Shaping a nanobody against a Corynebacterium SRPBCC protein

Target, an SRPBCC domain-containing protein from Corynebacterium: MRDFTASFSVPATREEVYEAITKPKTWWDERVEGDAAEQGSEFHYSDDDRYVGFSVKEADDGKRIVWDVEPTDNPKEDHEWDDTSLIFDIEEDESGKTKVNFTHRGMRPHDSGYEEIAKEWRERIAKGLQPLIRRREENSTDS

Starting nanobody: QVQLQESGGGLVQAGGSLRLSCAASGNIRDIFEIGWYRQAPGKEREFVAAIANGDVTFYADSVKGRFTISRDNAKNTVYLQMNSLKPEDTAVYYCASDDGDYWGQGTQVTVSS

Co-folded model of the target and the binder:
Amino acid sequence: MRDFTASFSVPATREEVYEAITKPKTWWDERVEGDAAEQGSEFHYSDDDRYVGFSVKEADDGKRIVWDVEPTDNPKEDHEWDDTSLIFDIEEDESGKTKVNFTHRGMRPHDSGYEEIAKEWRERIAKGLQPLIRRREENSTDS
Amino acid sequence: QVQLQESGGGLVQAGGSLRLSCAASGNIRDIFEIGWYRQAPGKEREFVAAIANGDVTFYADSVKGRFTISRDNAKNTVYLQMNSLKPEDTAVYYCASDDGDYWGQGTQVTVSS
């Protein structure tokens, strides 16, 4: 199995970070549909070429989110994601900032798709999630 | 225009450590992400680690916990600290920017058993 990991720290509360993560339509892709926040809920990503379905396995406010990739009957199902999970661990770091550790766990070691998925995650985390949280904090200090 | 120069490669025994450097010249502020990739003989180039704006860091599973990527903006340099090296880490290591727009020439890392 191969894992992908990303890490960053932001000057936001754990609860603000948690809220941002659980709205993947805002940072991952606007084509995400469903509920990514409530334990037991389902959501999916789809585009012209592929479909990935998820269930919310763990939803521990301000601490941890786990999304499991679920098998579907959709003919576009992207099997590179089969049997994997998306994990966000949220904690306060030494400086009082919030540290996020993202893991896409359990990808297959021989798949040529790992590098493509990893590149997509680098873009979504670094150009989507982290800047979204940072911009919200900057705006909240301008009052 | 950005140029990237790797350094710090060499021969090391298994369990040892090396620190690779990727020095950037030119307009480093135009670089969103600098990453390390490696290629062993007869294999495809693979992602190792990257650091992006906001100090967002990324690691391949094979190096997580053993390698640490960091950036020194004052020196326009990205570092890859490689600890607990294994023979499987033997490769030419490349630094690259922004989805491969700019690449260094590579530095050889050889880990003997």

The site combines target strand residues, from R2 to F8, with a helical surface that includes R122, A126, K127 and Q130. The nanobody's CDR2 runs along the strand, pairing its backbone at T57 with target S7, while CDR1 and CDR3 meet the helical side. Numbering is sequential along each chain and follows no antibody scheme.

All structures and binding effects here are model predictions, not experimental findings. Each trial mutates the parent, the best design so far.

1. Here V56A and F58M, both in CDR2, are predicted to lower binding sharply. In the parent, V56 rests against target F8, A126 and Q130, and F58 against target F4, A6 and R122. The variant cannot be placed reliably on the target. Lost hydrophobic contact is a plausible cause, though neither mutation can be singled out.

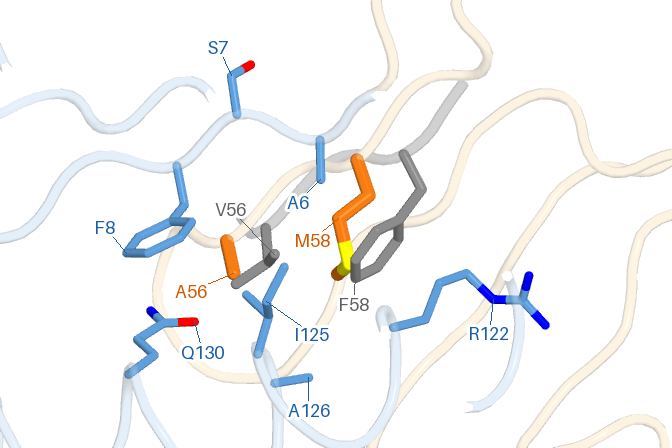
V56A and F58M near target F8, R122 and A126, with old side chains in gray, new ones in orange and target residues in blue. Throughout, dashed lines are the polar contacts of just the one model drawn; the text counts only contacts that most of the models share.

2. Judged against the parent, the Y59E variant's predicted hold is firmer. This CDR2 tyrosine only grazes target T5, whereas the glutamate variant makes a hydrogen bond to it involving the backbone. The bond may outweigh the loss of framework K64's contact with the same target residue. Y59E is carried forward.

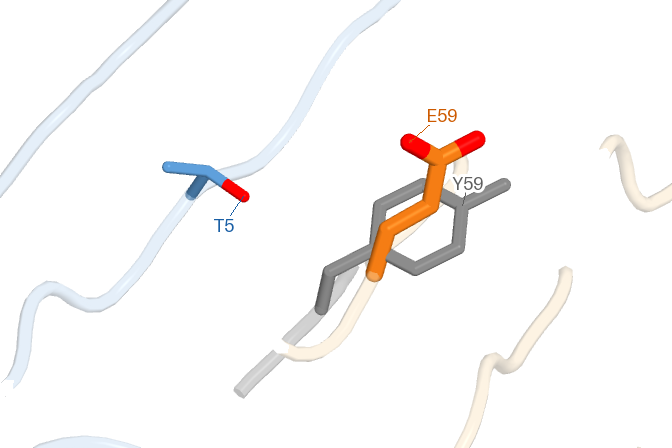
Y59E beside target T5.

3. The computed verdict on A52S in CDR2 is that binding holds steady. Alanine and serine both just brush target A126, and the added hydroxyl finds no partner on the target. The parent stays.

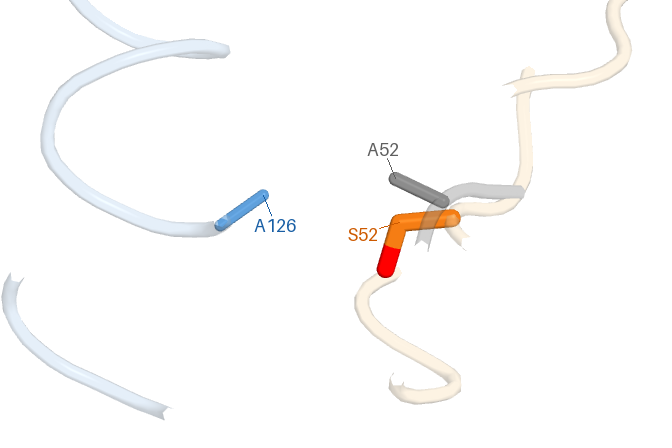
A52S beside target A126.

4. Against the target, the G54M form is predicted to perform far worse than the parent. The CDR2 glycine's backbone hydrogen bond to target Q130 gives way to methionine contact with target R134. Binder F58 and E59 gain contacts, but binder D99 loses a salt bridge to target R122. The loop probably accommodates a bulky side chain poorly at this position.

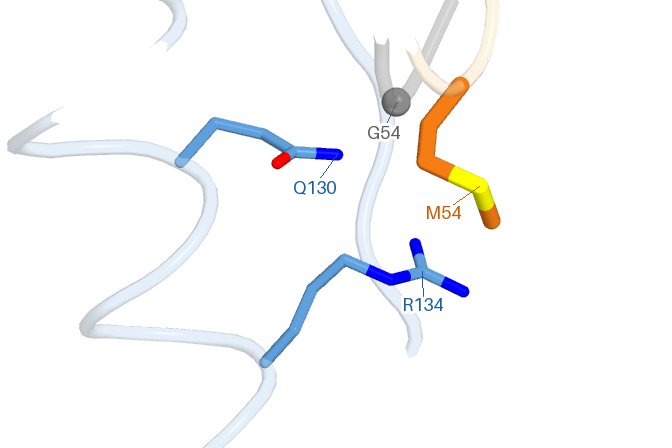
G54M with target Q130 and R134.

5. Here F32D and E33V in CDR1, with T57L in CDR2, raise predicted binding. D32 gives up the phenylalanine's contact with target A126 but adds a salt bridge to target K127. V33 forfeits the glutamate's bridge to target R122, and L57 preserves the backbone pairing with target S7. Target R122 now contacts framework F47 and bridges to D98 of CDR3 instead of D99. The new charge pairing may explain the gain, but no mutation is isolated. All three are carried forward.

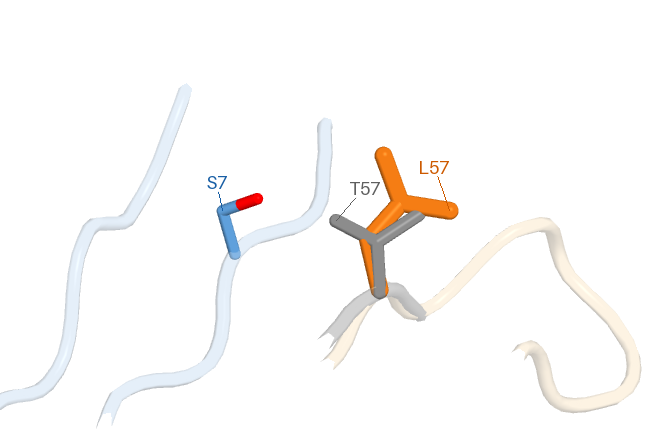
T57L beside target S7.

6. Compared with the new parent, the F58T variant's modelled hold is much looser. Threonine still meets target F4, A6 and R122 but falls short of I125 and A126. Binder V56 takes up those contacts without rescuing the design. This lone mutation suggests that the large ring is needed to span the space between strand and helix.

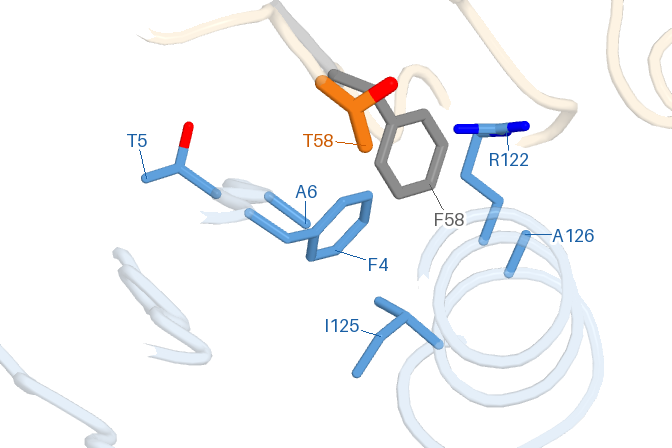
F58T among target F4, A6, R122, I125 and A126.

7. For A52S with E59Y, the predicted verdict is improved binding. Position 52 still skims target A126, and position 59 only skims target T5 with either residue, the earlier hydrogen bond being absent from this parent. The contacts do not explain the gain. Since A52S was neutral before and glutamate was preferred at 59, the surrounding sequence seems to matter. Both mutations are carried forward.

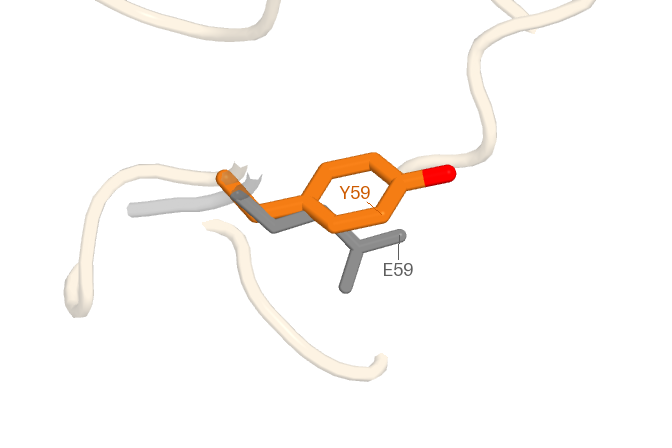
E59Y, with no target residue close enough to be drawn.

8. The form carrying V33D, V56I and L57T is expected to perform far worse than the parent. It puts a charge near target A126, enlarges the binder valine that meets target F8 and Q130, and restores threonine on the paired strand. No dependable binding arrangement emerges, so the responsible mutation is unknown.

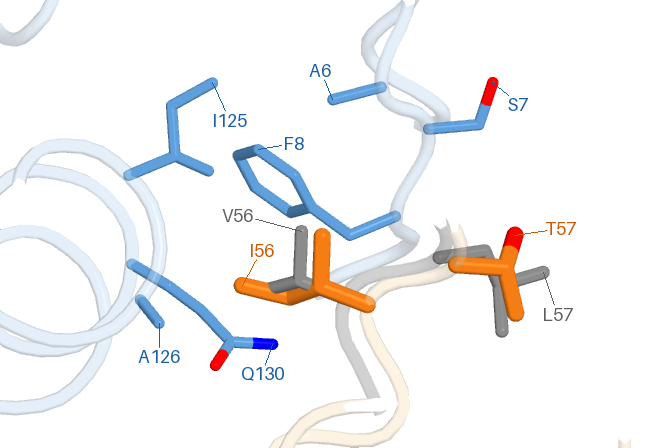
V56I and L57T near target S7, F8 and Q130.

9. Here N53D and F58L greatly lower predicted binding. CDR2 position 53 makes no lasting target contact with either residue. Leucine at 58 keeps target F4, A6 and R122 but loses A126, echoing trial 6. In the framework, D61 loses a hydrogen bond to the backbone of target D3, and E46 approaches the like-charged target E115. The smaller side chain may let the nanobody shift, though N53D could contribute.

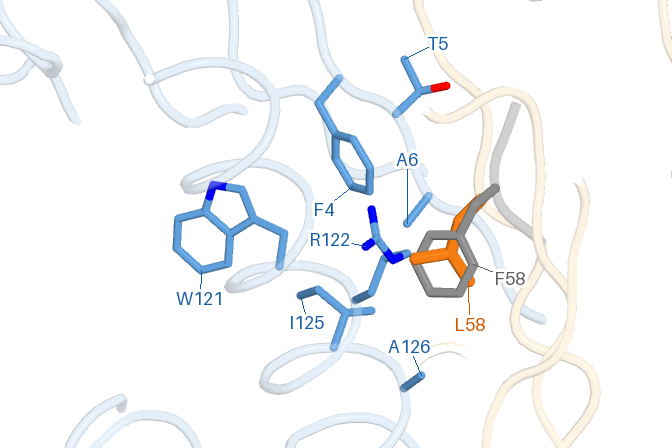
F58L among target F4, A6, R122 and A126.

10. With S52A, L57F and F58Y, the computed hold is far looser than the parent's. Positions 52 and 57 keep their previous contacts. Tyrosine at 58 gains a hydrogen bond to the backbone of target R122 yet loses contact with target A126. Its hydroxyl may displace the ring from a largely nonpolar niche, but the accompanying mutations leave this uncertain.

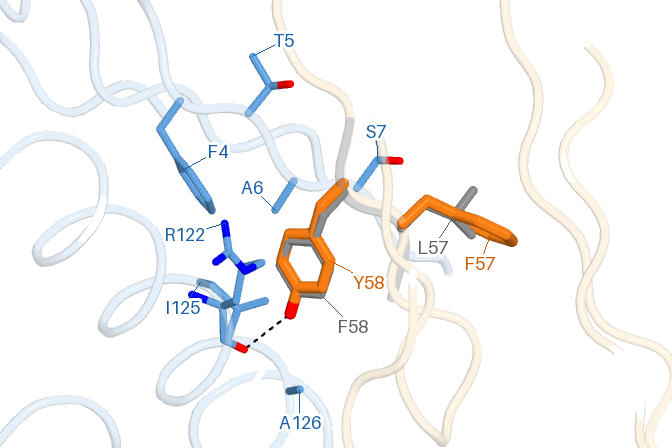
L57F and F58Y near target F4, S7, R122 and A126.

11. The modelled verdict on S52T, F58L and D98R is much worsened binding. The variant has no trustworthy placement from which to read new contacts. Besides removing the ring at 58, it replaces the acidic partner of target R122 with another arginine, which would be expected to repel it.

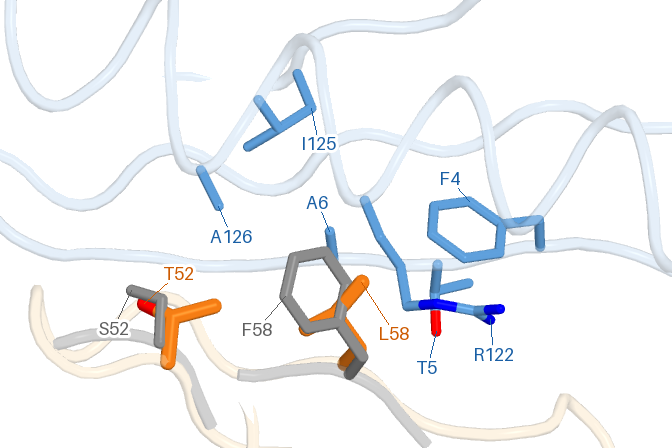
S52T and F58L near target F4, R122 and A126.

12. Against the target, the form with D32F, G54S and L57T is predicted to fare far worse than the parent. F32 lies against target E123, A126 and K127 but cannot make the salt bridge to K127. S54 and T57 retain the backbone hydrogen bonds to target Q130 and S7. The missing charge pair is the clearest change, although serine may also strain a loop suited to glycine.

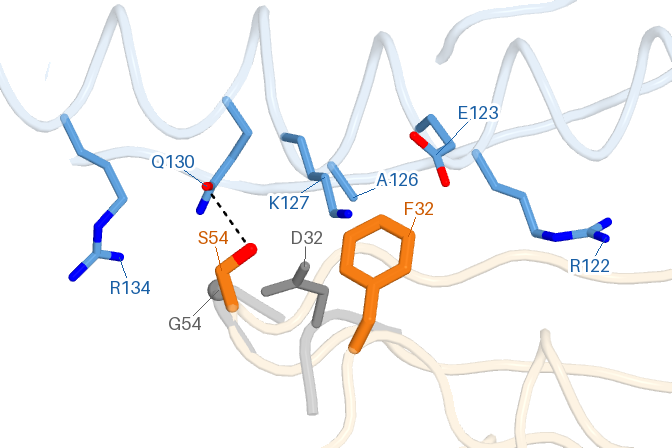
D32F and G54S near target E123, A126, K127 and Q130.

13. Here D32G, F58L and Y59Q cut predicted binding steeply. Glycine abandons target K127, leucine again misses target A126, and binder D61 loses its bond to target D3. Q59 gains backbone hydrogen bonding with target T5, and framework F47 picks up target F4 and E115, but these additions apparently cannot cover the losses.

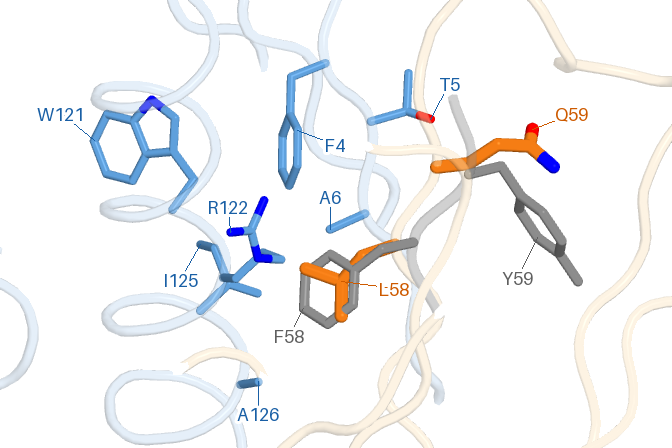
F58L and Y59Q near target F4, T5, R122 and A126.

14. Judged against the parent, the variant with Y59F and D98E has a looser predicted hold. E98 keeps the salt bridge to target R122 and adds a backbone-mediated hydrogen bond with target K119, while F59 gains one with target T5. These contacts do not account for the decline.

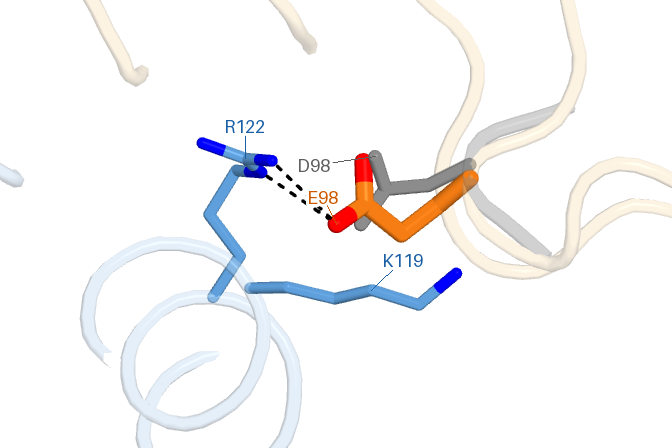
D98E with target K119 and R122.

15. For D32E with V56H, the computed verdict is far weaker binding. Glutamate lengthens the acid facing target K127, and histidine puts a larger, more polar group where valine meets target F8 and Q130. As with the other variants at binder position 56, the complex cannot be modelled with confidence. Crowding there is possible but unproven.

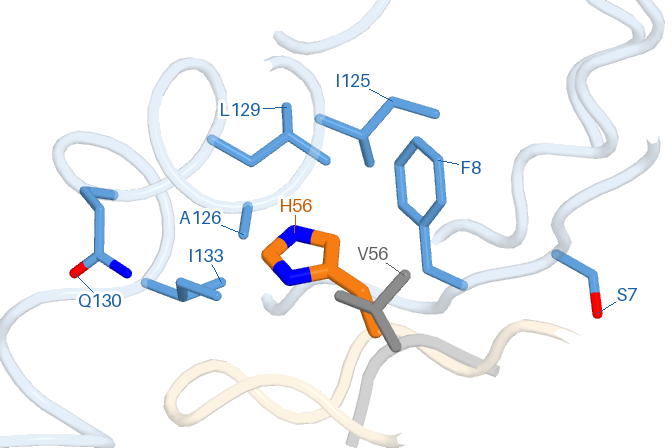
V56H near target F8, A126 and Q130.

16. The form with S52Q and G54I is predicted to perform far worse than the parent. Q52 reaches target A126 and hydrogen-bonds to its backbone, and binder D55 gains a salt bridge to target R134. However, I54 loses the bond to target Q130, D32 parts from target K127, and F58 leaves target F4. The added bulk probably pushes CDR2 out of position.

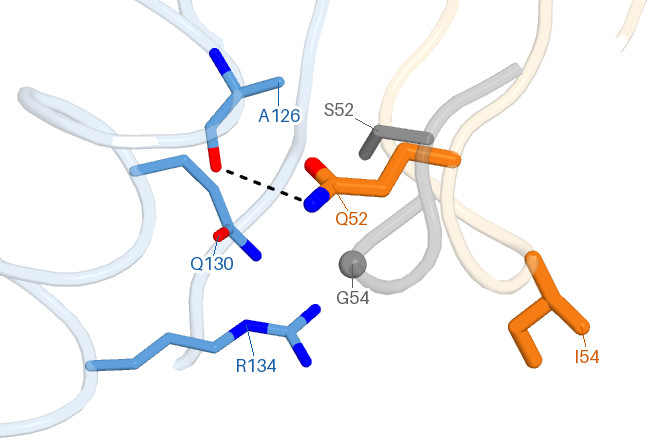
S52Q and G54I near target A126, Q130 and R134.

The best design overall comes from trial 7. It differs from the start by F32D, E33V, A52S and T57L, with tyrosine restored at 59. Its predicted binding is far better than the start's, and its interface is modelled with confidence.

Final nanobody: QVQLQESGGGLVQAGGSLRLSCAASGNIRDIDVIGWYRQAPGKEREFVAAISNGDVLFYADSVKGRFTISRDNAKNTVYLQMNSLKPEDTAVYYCASDDGDYWGQGTQVTVSS

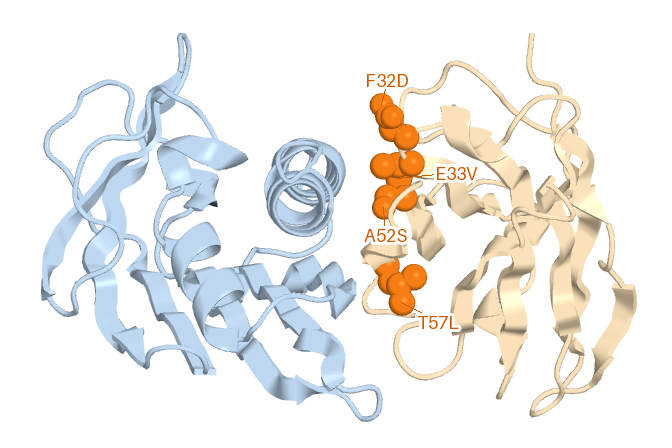
The whole final complex, with the target in pale blue, the nanobody in pale orange and the side chains that differ from the start as orange spheres.

For this target, the predictions favor a CDR2 that fits closely between strand and helix. Phenylalanine at binder position 58 spans target F4, A6, R122 and A126, and every variant replacing it fares far worse. Glycine suits position 54, where the backbone bonds to target Q130. Valine is the safest choice at 56, against target F8 and Q130, although its replacements always come with other mutations. Position 57 pairs with target S7 through its backbone, with leucine in the best design, and a small residue suits position 52.

Around this core, the predictions favor aspartates at binder positions 32 and 98, opposite target K127 and R122, though neither is tested alone. Framework F47 against target R122 and D61 against target D3 complete the interface. The changes to avoid are a smaller or more polar residue at 58, bulk at 54, and removal or reversal of the charges at 32 and 98. Extra hydrogen bonds elsewhere do not appear to make up for such losses.